Edits to a minibinder against a Parabacteroides DUF6565 domain-containing protein

Target sequence: MKKIFISLFALFIFISCDNKESYMQDFSQFIQEVEDNADKYSEKDWKKADKKFEEYAGSIYKKYAEELTAEEKIEIAKCQTTYAALKAKAGIKDFGKSLKEAAQKAKEAFEEEK

Starting binder sequence: SKEELRKELLKRIEERFEEGEEVLEKNPDYISAAIYIIYLADVYKIAKSASEKELIKAAEDFDNFGGKLWKLVEEEIKKN

This is the structural model for those sequences.
């Protein structure tokens, strides 16, 4: 009965790995947690949040990017934008400079897409 | 039609992007304007390849969330 048990186990793992939807939910929940608690964040808390944000917006995003619909990509863009707004509101040192640099890159990208 | 909807959405995003650029050029320290145009560049790229059903949804989200971001820009203008 090893064959049957292995097949059921593999099928169970595959079914439970419906990760695109949970990725979307987890990223949104993370942003909500930051929004609710940012007024109490220390520099150390912001460093931890940045690492988690890099995972959601970078490595995990790349894993699912080709599966995302336009609506889902827009939801992720909203999460990223909300995070930037929360960091800006918190007055994080040098973040304004980073946003100016990103805005210049966005302007260049926009002109290329036009 | 789908192509008319796409063209309209892209035009509206471009108009808002230019508004945000103007604010940022006159006020380089307005972080809200920087955030706004970064978001709009992303949405523009997404909308160029969206299906018709996705375009309708994208237009609704652009109006709602984009409007909230512009309100932050307006608030920063008023404070200064």
């Amino acid at each position: 009965m090893k064959k049957i048990f292995i097949s059921l186990f593999a099928l169970f793992i595959f079914i439970s790995c419906d990760n695109k939807e949970s990725y979307m939910q987890d990223f949104s929940q993370f942003i909500q947690e930051v929004e609710d608690n940012a007024d109490k964040y220390s520099e150390k808390d912001w460093k931890k949040a940045d690492k988690k944000f890099e995972e959601y917006a970078g490595s995990i995003y790349k894993k699912y990017a080709e599966e995302l619909t336009a609506e889902e990509k827009i939801e992720i863009a909203k999460c990223q934008t909300t995070y930037a707004a929360l960091k800006a509101k918190a007055g994080i040192k040098d973040f304004g400079k980073s946003l100016k640099e990103a805005a210049q890159k966005a302007k260049e990208a926009f002109e290329e897409e036009k | 039609s789908k192509e008319e909807l796409r063209k309209e959405l892209l035009k509206r995003i471009e108009e808002r992007f230019e508004e945000g650029e103007e604010v940022l050029e006159k006020n380089p320290d307005y972080i809200s304007a920087a955030i706004y145009i970064i978001y709009l560049a992303d949405v523009y790229k997404i909308a160029k390849s969206a299906s018709e059903k996705e375009l309708i949804k994208a237009a609704e989200d652009f109006d709602n969330f984009g409007g909230k971001l512009w309100k932050l820009v307006e608030e920063e203008i008023k404070k200064n």

The site lay along helical stretches of the target, roughly Ala70 to Lys89 and Gly96 to Lys114, where alanines and other nonpolar residues sat among lysines and glutamates. All structures and binding outcomes were computed, not measured. Each candidate was made from and compared with the incumbent, the best design so far. Edited residues are the binder's, and the partners they touched are the target's.

Candidate 1. Ile38Trp replaced a helix 2 residue lying against target Ala102, Ala103 and Ala106; Ala50Val changed a loop residue grazing Ala70. Predicted binding was much weaker. Val50 met Ala70, but Trp38 left the alanines for Gln80 and Leu99, perhaps too bulky for the original spot.

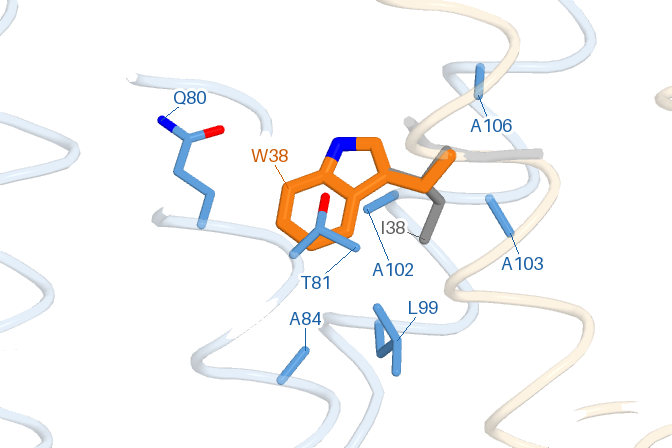
Ile38Trp near target Gln80, Leu99, Ala102, Ala103 and Ala106, with the old side chain gray, the new one orange and target residues blue. In every panel, a dashed line is a polar contact in that particular model; the text follows the consensus of the predictions, so the two can differ.

Candidate 2. Asp29Glu altered a loop residue near target Lys100, and Glu54Leu replaced a helix 3 residue hydrogen-bonded to the Ala70 backbone. The pair was computed to be strongly unfavorable. Glu29 found no steady partner. Leu54 touched Ala70, Glu71 and Ile74, but this packing apparently could not replace the hydrogen bond.

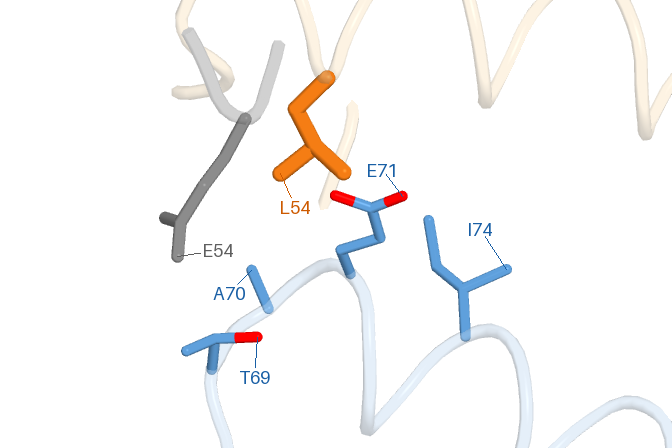
Glu54Leu beside target Ala70, Glu71 and Ile74.

Candidate 3. Tyr44Phe removed the hydroxyl from a helix 2 ring contacting target Phe110, Glu113 and Lys114, while Glu54Pro replaced Ala70's partner. Predicted binding was far weaker. The binder shifted, Phe44 exchanged Lys114 for Ile74, and Pro54 lost steady contact. Proline may also have strained helix 3.

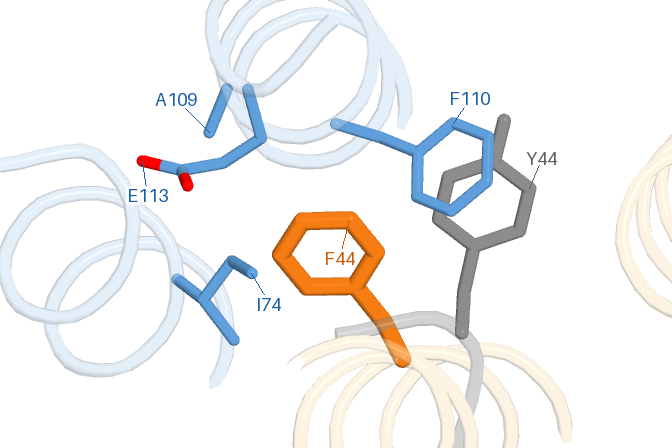
Tyr44Phe near target Ile74, Phe110 and Glu113, with the old binder laid onto the new pose.

Candidate 4. Ala34Tyr enlarged a helix 2 residue touching target Leu99; Lys48Ala removed a salt bridge and backbone hydrogen bond to Glu113. Predicted binding was stronger, and this design became the incumbent, carrying both edits forward. Tyr34 spanned Leu99, Lys100 and Ala103, while Ala48 still touched Glu113. Broader packing plausibly outweighed the lost polar bonds, though neither edit was tested alone.

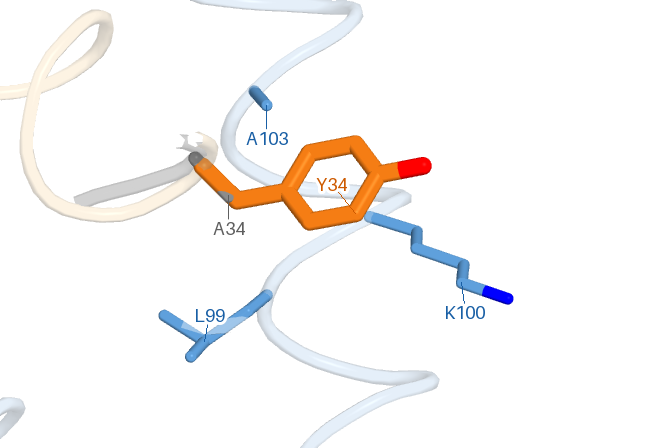
Ala34Tyr beside target Leu99, Lys100 and Ala103.

Candidate 5. Ile38Ala trimmed the residue on the target's alanine patch, and Ala41Phe enlarged a neighbor touching Ala106. The combination was computed to be highly unfavorable. No reliable binding arrangement emerged, so a gap at 38 and crowding at 41 remained conjectures.

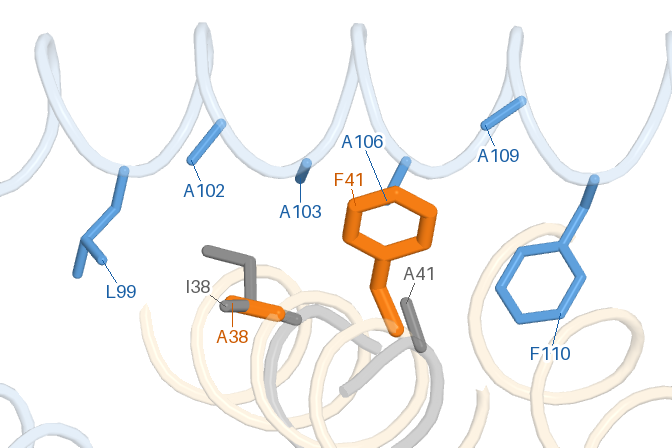
Ile38Ala and Ala41Phe near target Ala102, Ala103, Ala106 and Phe110.

Candidate 6. Glu14Asp shortened a helix 1 residue that touched target Phe110 and formed a salt bridge with Lys114. Glu54Gln neutralized the residue contacting Ala70 and Glu71. Predicted binding was weaker. Asp14 kept the bridge but packed less, and Gln54 lost the hydrogen bond. Since Ala70 began a helix, its exposed backbone may have preferred a carboxylate.

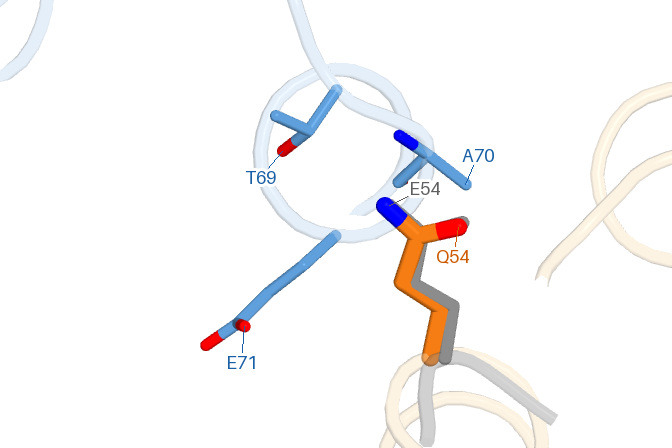
Glu54Gln beside target Thr69, Ala70 and Glu71.

Candidate 7. Asp42Ser changed a helix 2 residue skimming target Ala77 and Gln80; Tyr44Met replaced the ring against Phe110, Glu113 and Lys114. The computed effect was markedly unfavorable. Ser42 only brushed Ala77, and Met44 missed Lys114, suggesting that a flexible chain covered this surface less well.

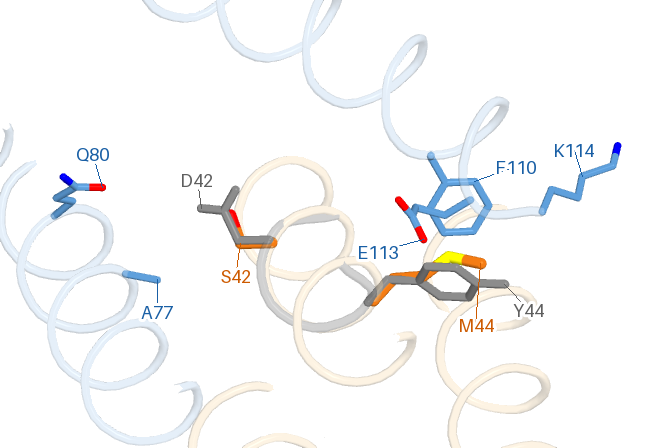
Tyr44Met and Asp42Ser near target Ala77, Gln80, Phe110, Glu113 and Lys114.

Candidate 8. Ile38Lys put a charge at the target's alanine patch, and Tyr44Met again removed the ring beside Phe110. Predicted binding became much weaker. Lys38 retained only Ala102, and Met44 only Phe110. The nonpolar patch probably offered nothing to offset burying a charge.

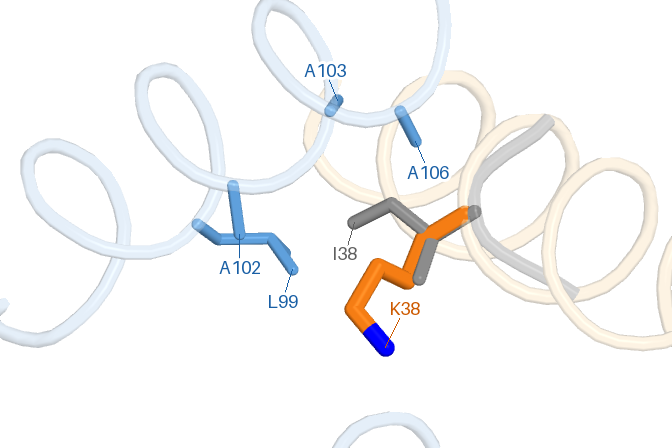
Ile38Lys beside target Ala102, Ala103 and Ala106.

Candidate 9. Tyr34Ile replaced the ring spanning target Leu99, Lys100 and Ala103, and Lys57Arg changed a helix 3 residue touching Glu71. Together they were computed to be unfavorable. Arg57 gained a salt bridge with Glu71, but Ile34 no longer reached Ala103, a loss of coverage that may have mattered more.

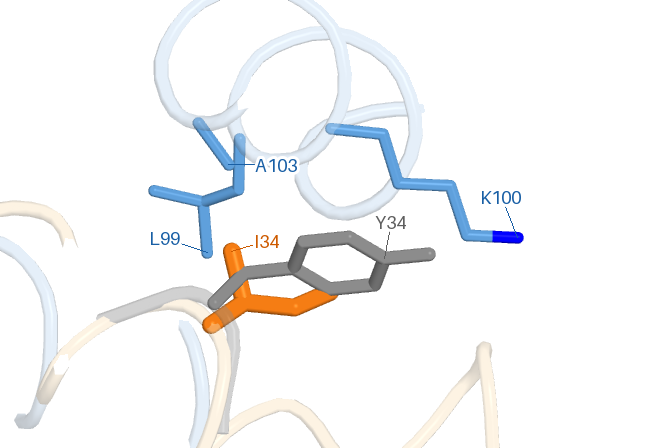
Tyr34Ile beside target Leu99, Lys100 and Ala103.

Candidate 10. Glu21Gln neutralized a helix 1 residue paired with target Lys107 but close to the like-charged Glu111; Glu54Asn replaced the hydrogen-bond partner of Ala70. Predicted binding was weaker. Gln21 scarcely met Lys107, and Asn54 merely rested on Ala70. Relieving repulsion seemingly did not repay the lost bonds.

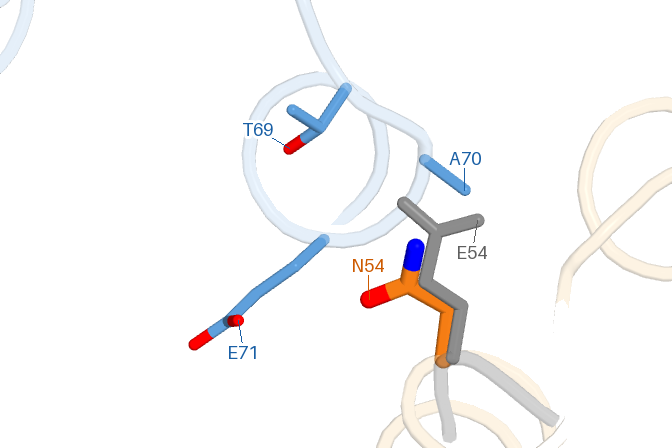
Glu54Asn beside target Thr69, Ala70 and Glu71.

Candidate 11. Tyr34Met replaced the ring over target Leu99, Lys100 and Ala103, and Phe65Ser removed a helix 3 ring lying on Lys78 and Thr81. This was computed to be very unfavorable. Met34 kept the same partners, whereas Ser65 only grazed Lys78, making lost packing at 65 the likelier cause.

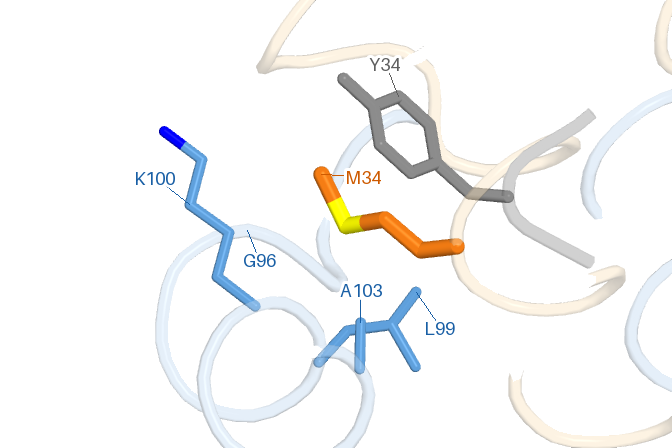
Tyr34Met beside target Leu99, Lys100 and Ala103.

Candidate 12. Phe17Ile changed a helix 1 ring against target Lys107 and Phe110; Ile35Trp enlarged a helix 2 residue that began against Ala84, Ala85 and Leu99. Predicted binding was far weaker. The complex could not be modelled with confidence, leaving no contacts to explain why, although tryptophan may have been too large.

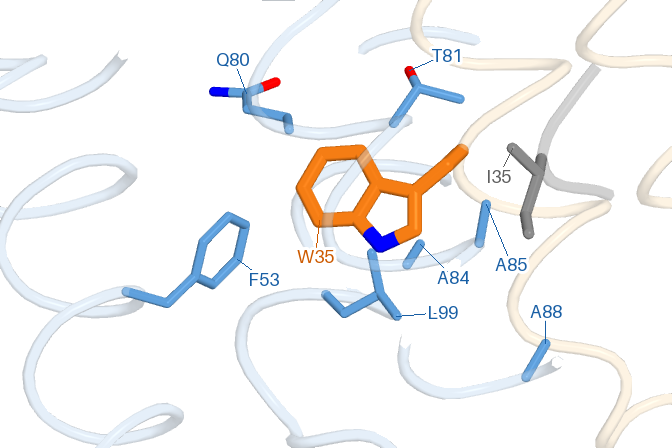
Ile35Trp near target Ala84, Ala85, Ala88 and Leu99.

Candidate 13. Ile38Thr placed a smaller, polar residue at the target's alanine patch, and Phe65Tyr added a hydroxyl to the ring on Lys78 and Thr81. The result was computed to be unfavorable. Tyr65 hydrogen-bonded to Thr82 and the Lys78 backbone, but Thr38 kept only Ala106. The new bonds apparently did not compensate for reduced nonpolar packing.

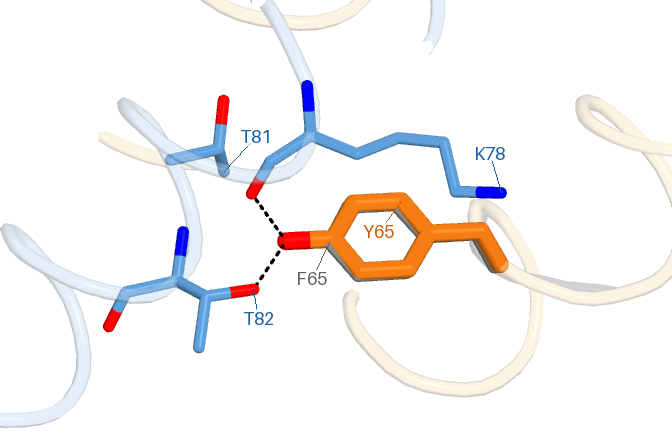
Phe65Tyr beside target Lys78, Thr81 and Thr82.

Candidate 14. Phe17Leu replaced the ring against target Lys107 and Phe110, and Lys45Tyr changed a helix 2 residue in marginal contact with Glu113. Predicted binding was weaker. Tyr45 settled against Glu113, but Leu17 lost Lys107, suggesting that the ring's breadth was useful.

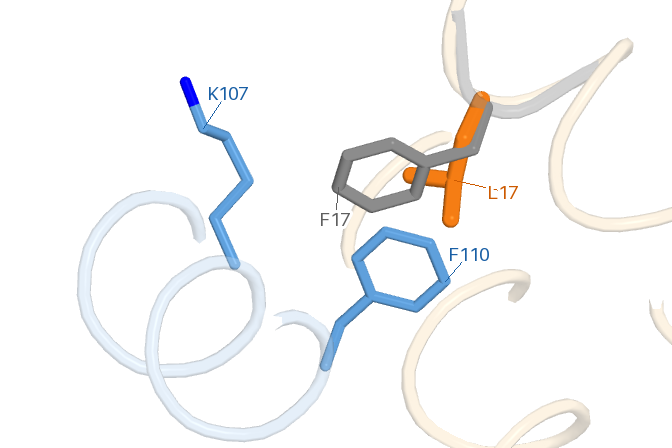
Phe17Leu beside target Lys107 and Phe110.

Candidate 15. Lys45Arg kept the positive charge near target Glu113, while Glu54Lys reversed the charge at Ala70. The computed outcome was strongly unfavorable. No dependable complex was obtained, so the cause was uncertain, though a cation would generally suit the start of a helix poorly.

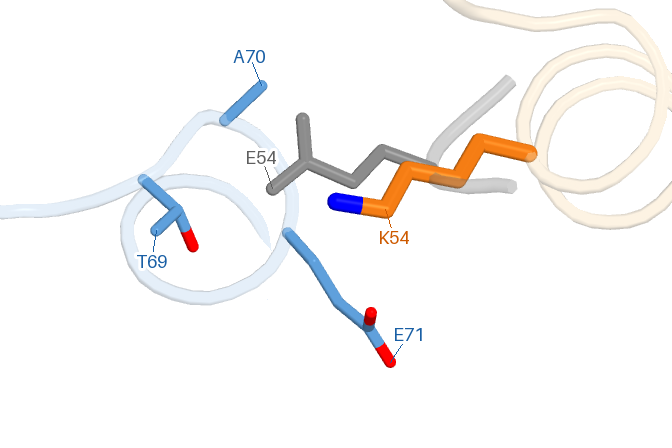
Glu54Lys near target Thr69, Ala70 and Glu71.

Candidate 16. Lys45Glu reversed the charge near target Glu113, and Phe65Tyr again modified the ring on Lys78 and Thr81. Predicted binding was much weaker. Glu45 remained peripheral. Tyr65 formed hydrogen bonds to Lys78, Thr81 and Thr82 but lost its packing on Thr81, as did binder Leu69. Binder Asp29 also lost a salt bridge to Lys100. Disturbed packing or repulsion from Glu113 may have contributed.

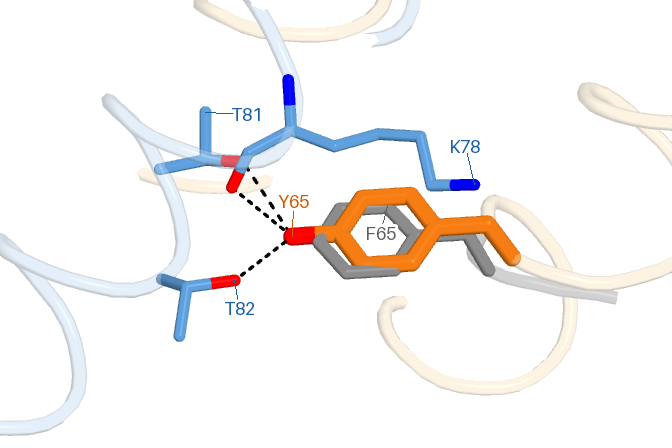
Phe65Tyr near target Lys78, Thr81 and Thr82.

Candidate 17. Glu14Arg and Glu54Arg reversed the charges bonded to target Lys114 and the Ala70 backbone, respectively. They were computed to be highly unfavorable. Arg14 touched only Phe110, and Arg54 lay on Thr69 and Ala70 without the hydrogen bond. Both sites probably preferred negative charge.

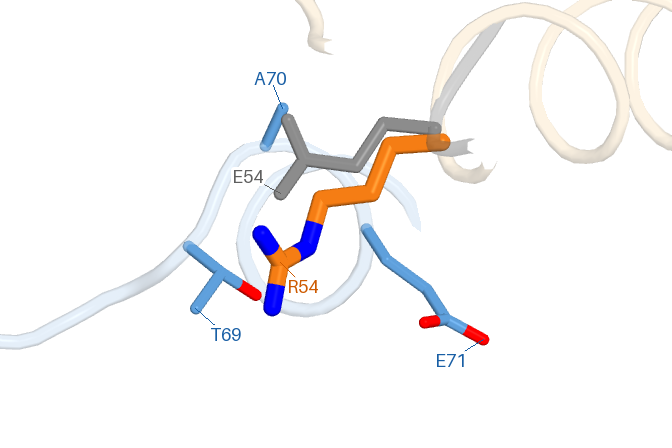
Glu54Arg beside target Thr69, Ala70 and Glu71.

Candidate 18. Ser32Phe in helix 2 and Ala59Gly in helix 3 changed residues with no steady target partner. Predicted binding was stronger, and this design became the incumbent. Phe32 covered target Ala85, Ala88 and Lys89, and binder Ile31 regained Ala88, though Ile35 lost Ala85. Gly59 stayed out of contact, so the added nonpolar packing was the likelier, though unisolated, cause.

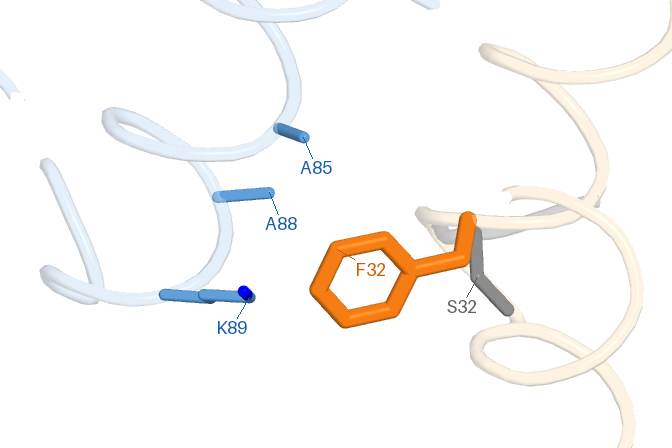
Ser32Phe beside target Ala85, Ala88 and Lys89.

The best design was candidate 18, carrying Ser32Phe, Ala34Tyr, Lys48Ala and Ala59Gly. Its interface was confidently modelled, and its predicted binding was much stronger than that of the starting binder.

Final binder sequence: SKEELRKELLKRIEERFEEGEEVLEKNPDYIFAYIYIIYLADVYKIAASASEKELIKAGEDFDNFGGKLWKLVEEEIKKN

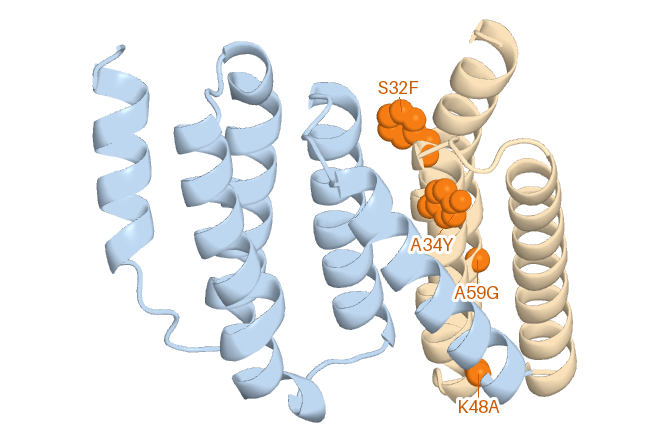
The final complex, with the target pale blue, the binder pale orange and side chains differing from the start as orange spheres.

With edits always paired, preferences at single positions remained inferences. The predictions favored a nonpolar face on binder helix 2: Ile35 and Ile38 against the target's alanines and Leu99, with aromatic rings at 32 and 34 extending coverage to Lys89 and Lys100. They also favored keeping binder Phe17 and Tyr44 against target Phe110, and Phe65 against Lys78 and Thr81. The preferred polar anchors were acidic: binder Glu14 and Glu21 facing target Lys114 and Lys107, and Glu54 at the Ala70 backbone. The salt bridge from binder position 48 appeared dispensable.

The predictions argued against replacing Glu54, putting bulkier, smaller or polar residues at 38, introducing tryptophan at 35, or removing interface rings. They also disfavored trading nonpolar packing for extra hydrogen bonds or salt bridges.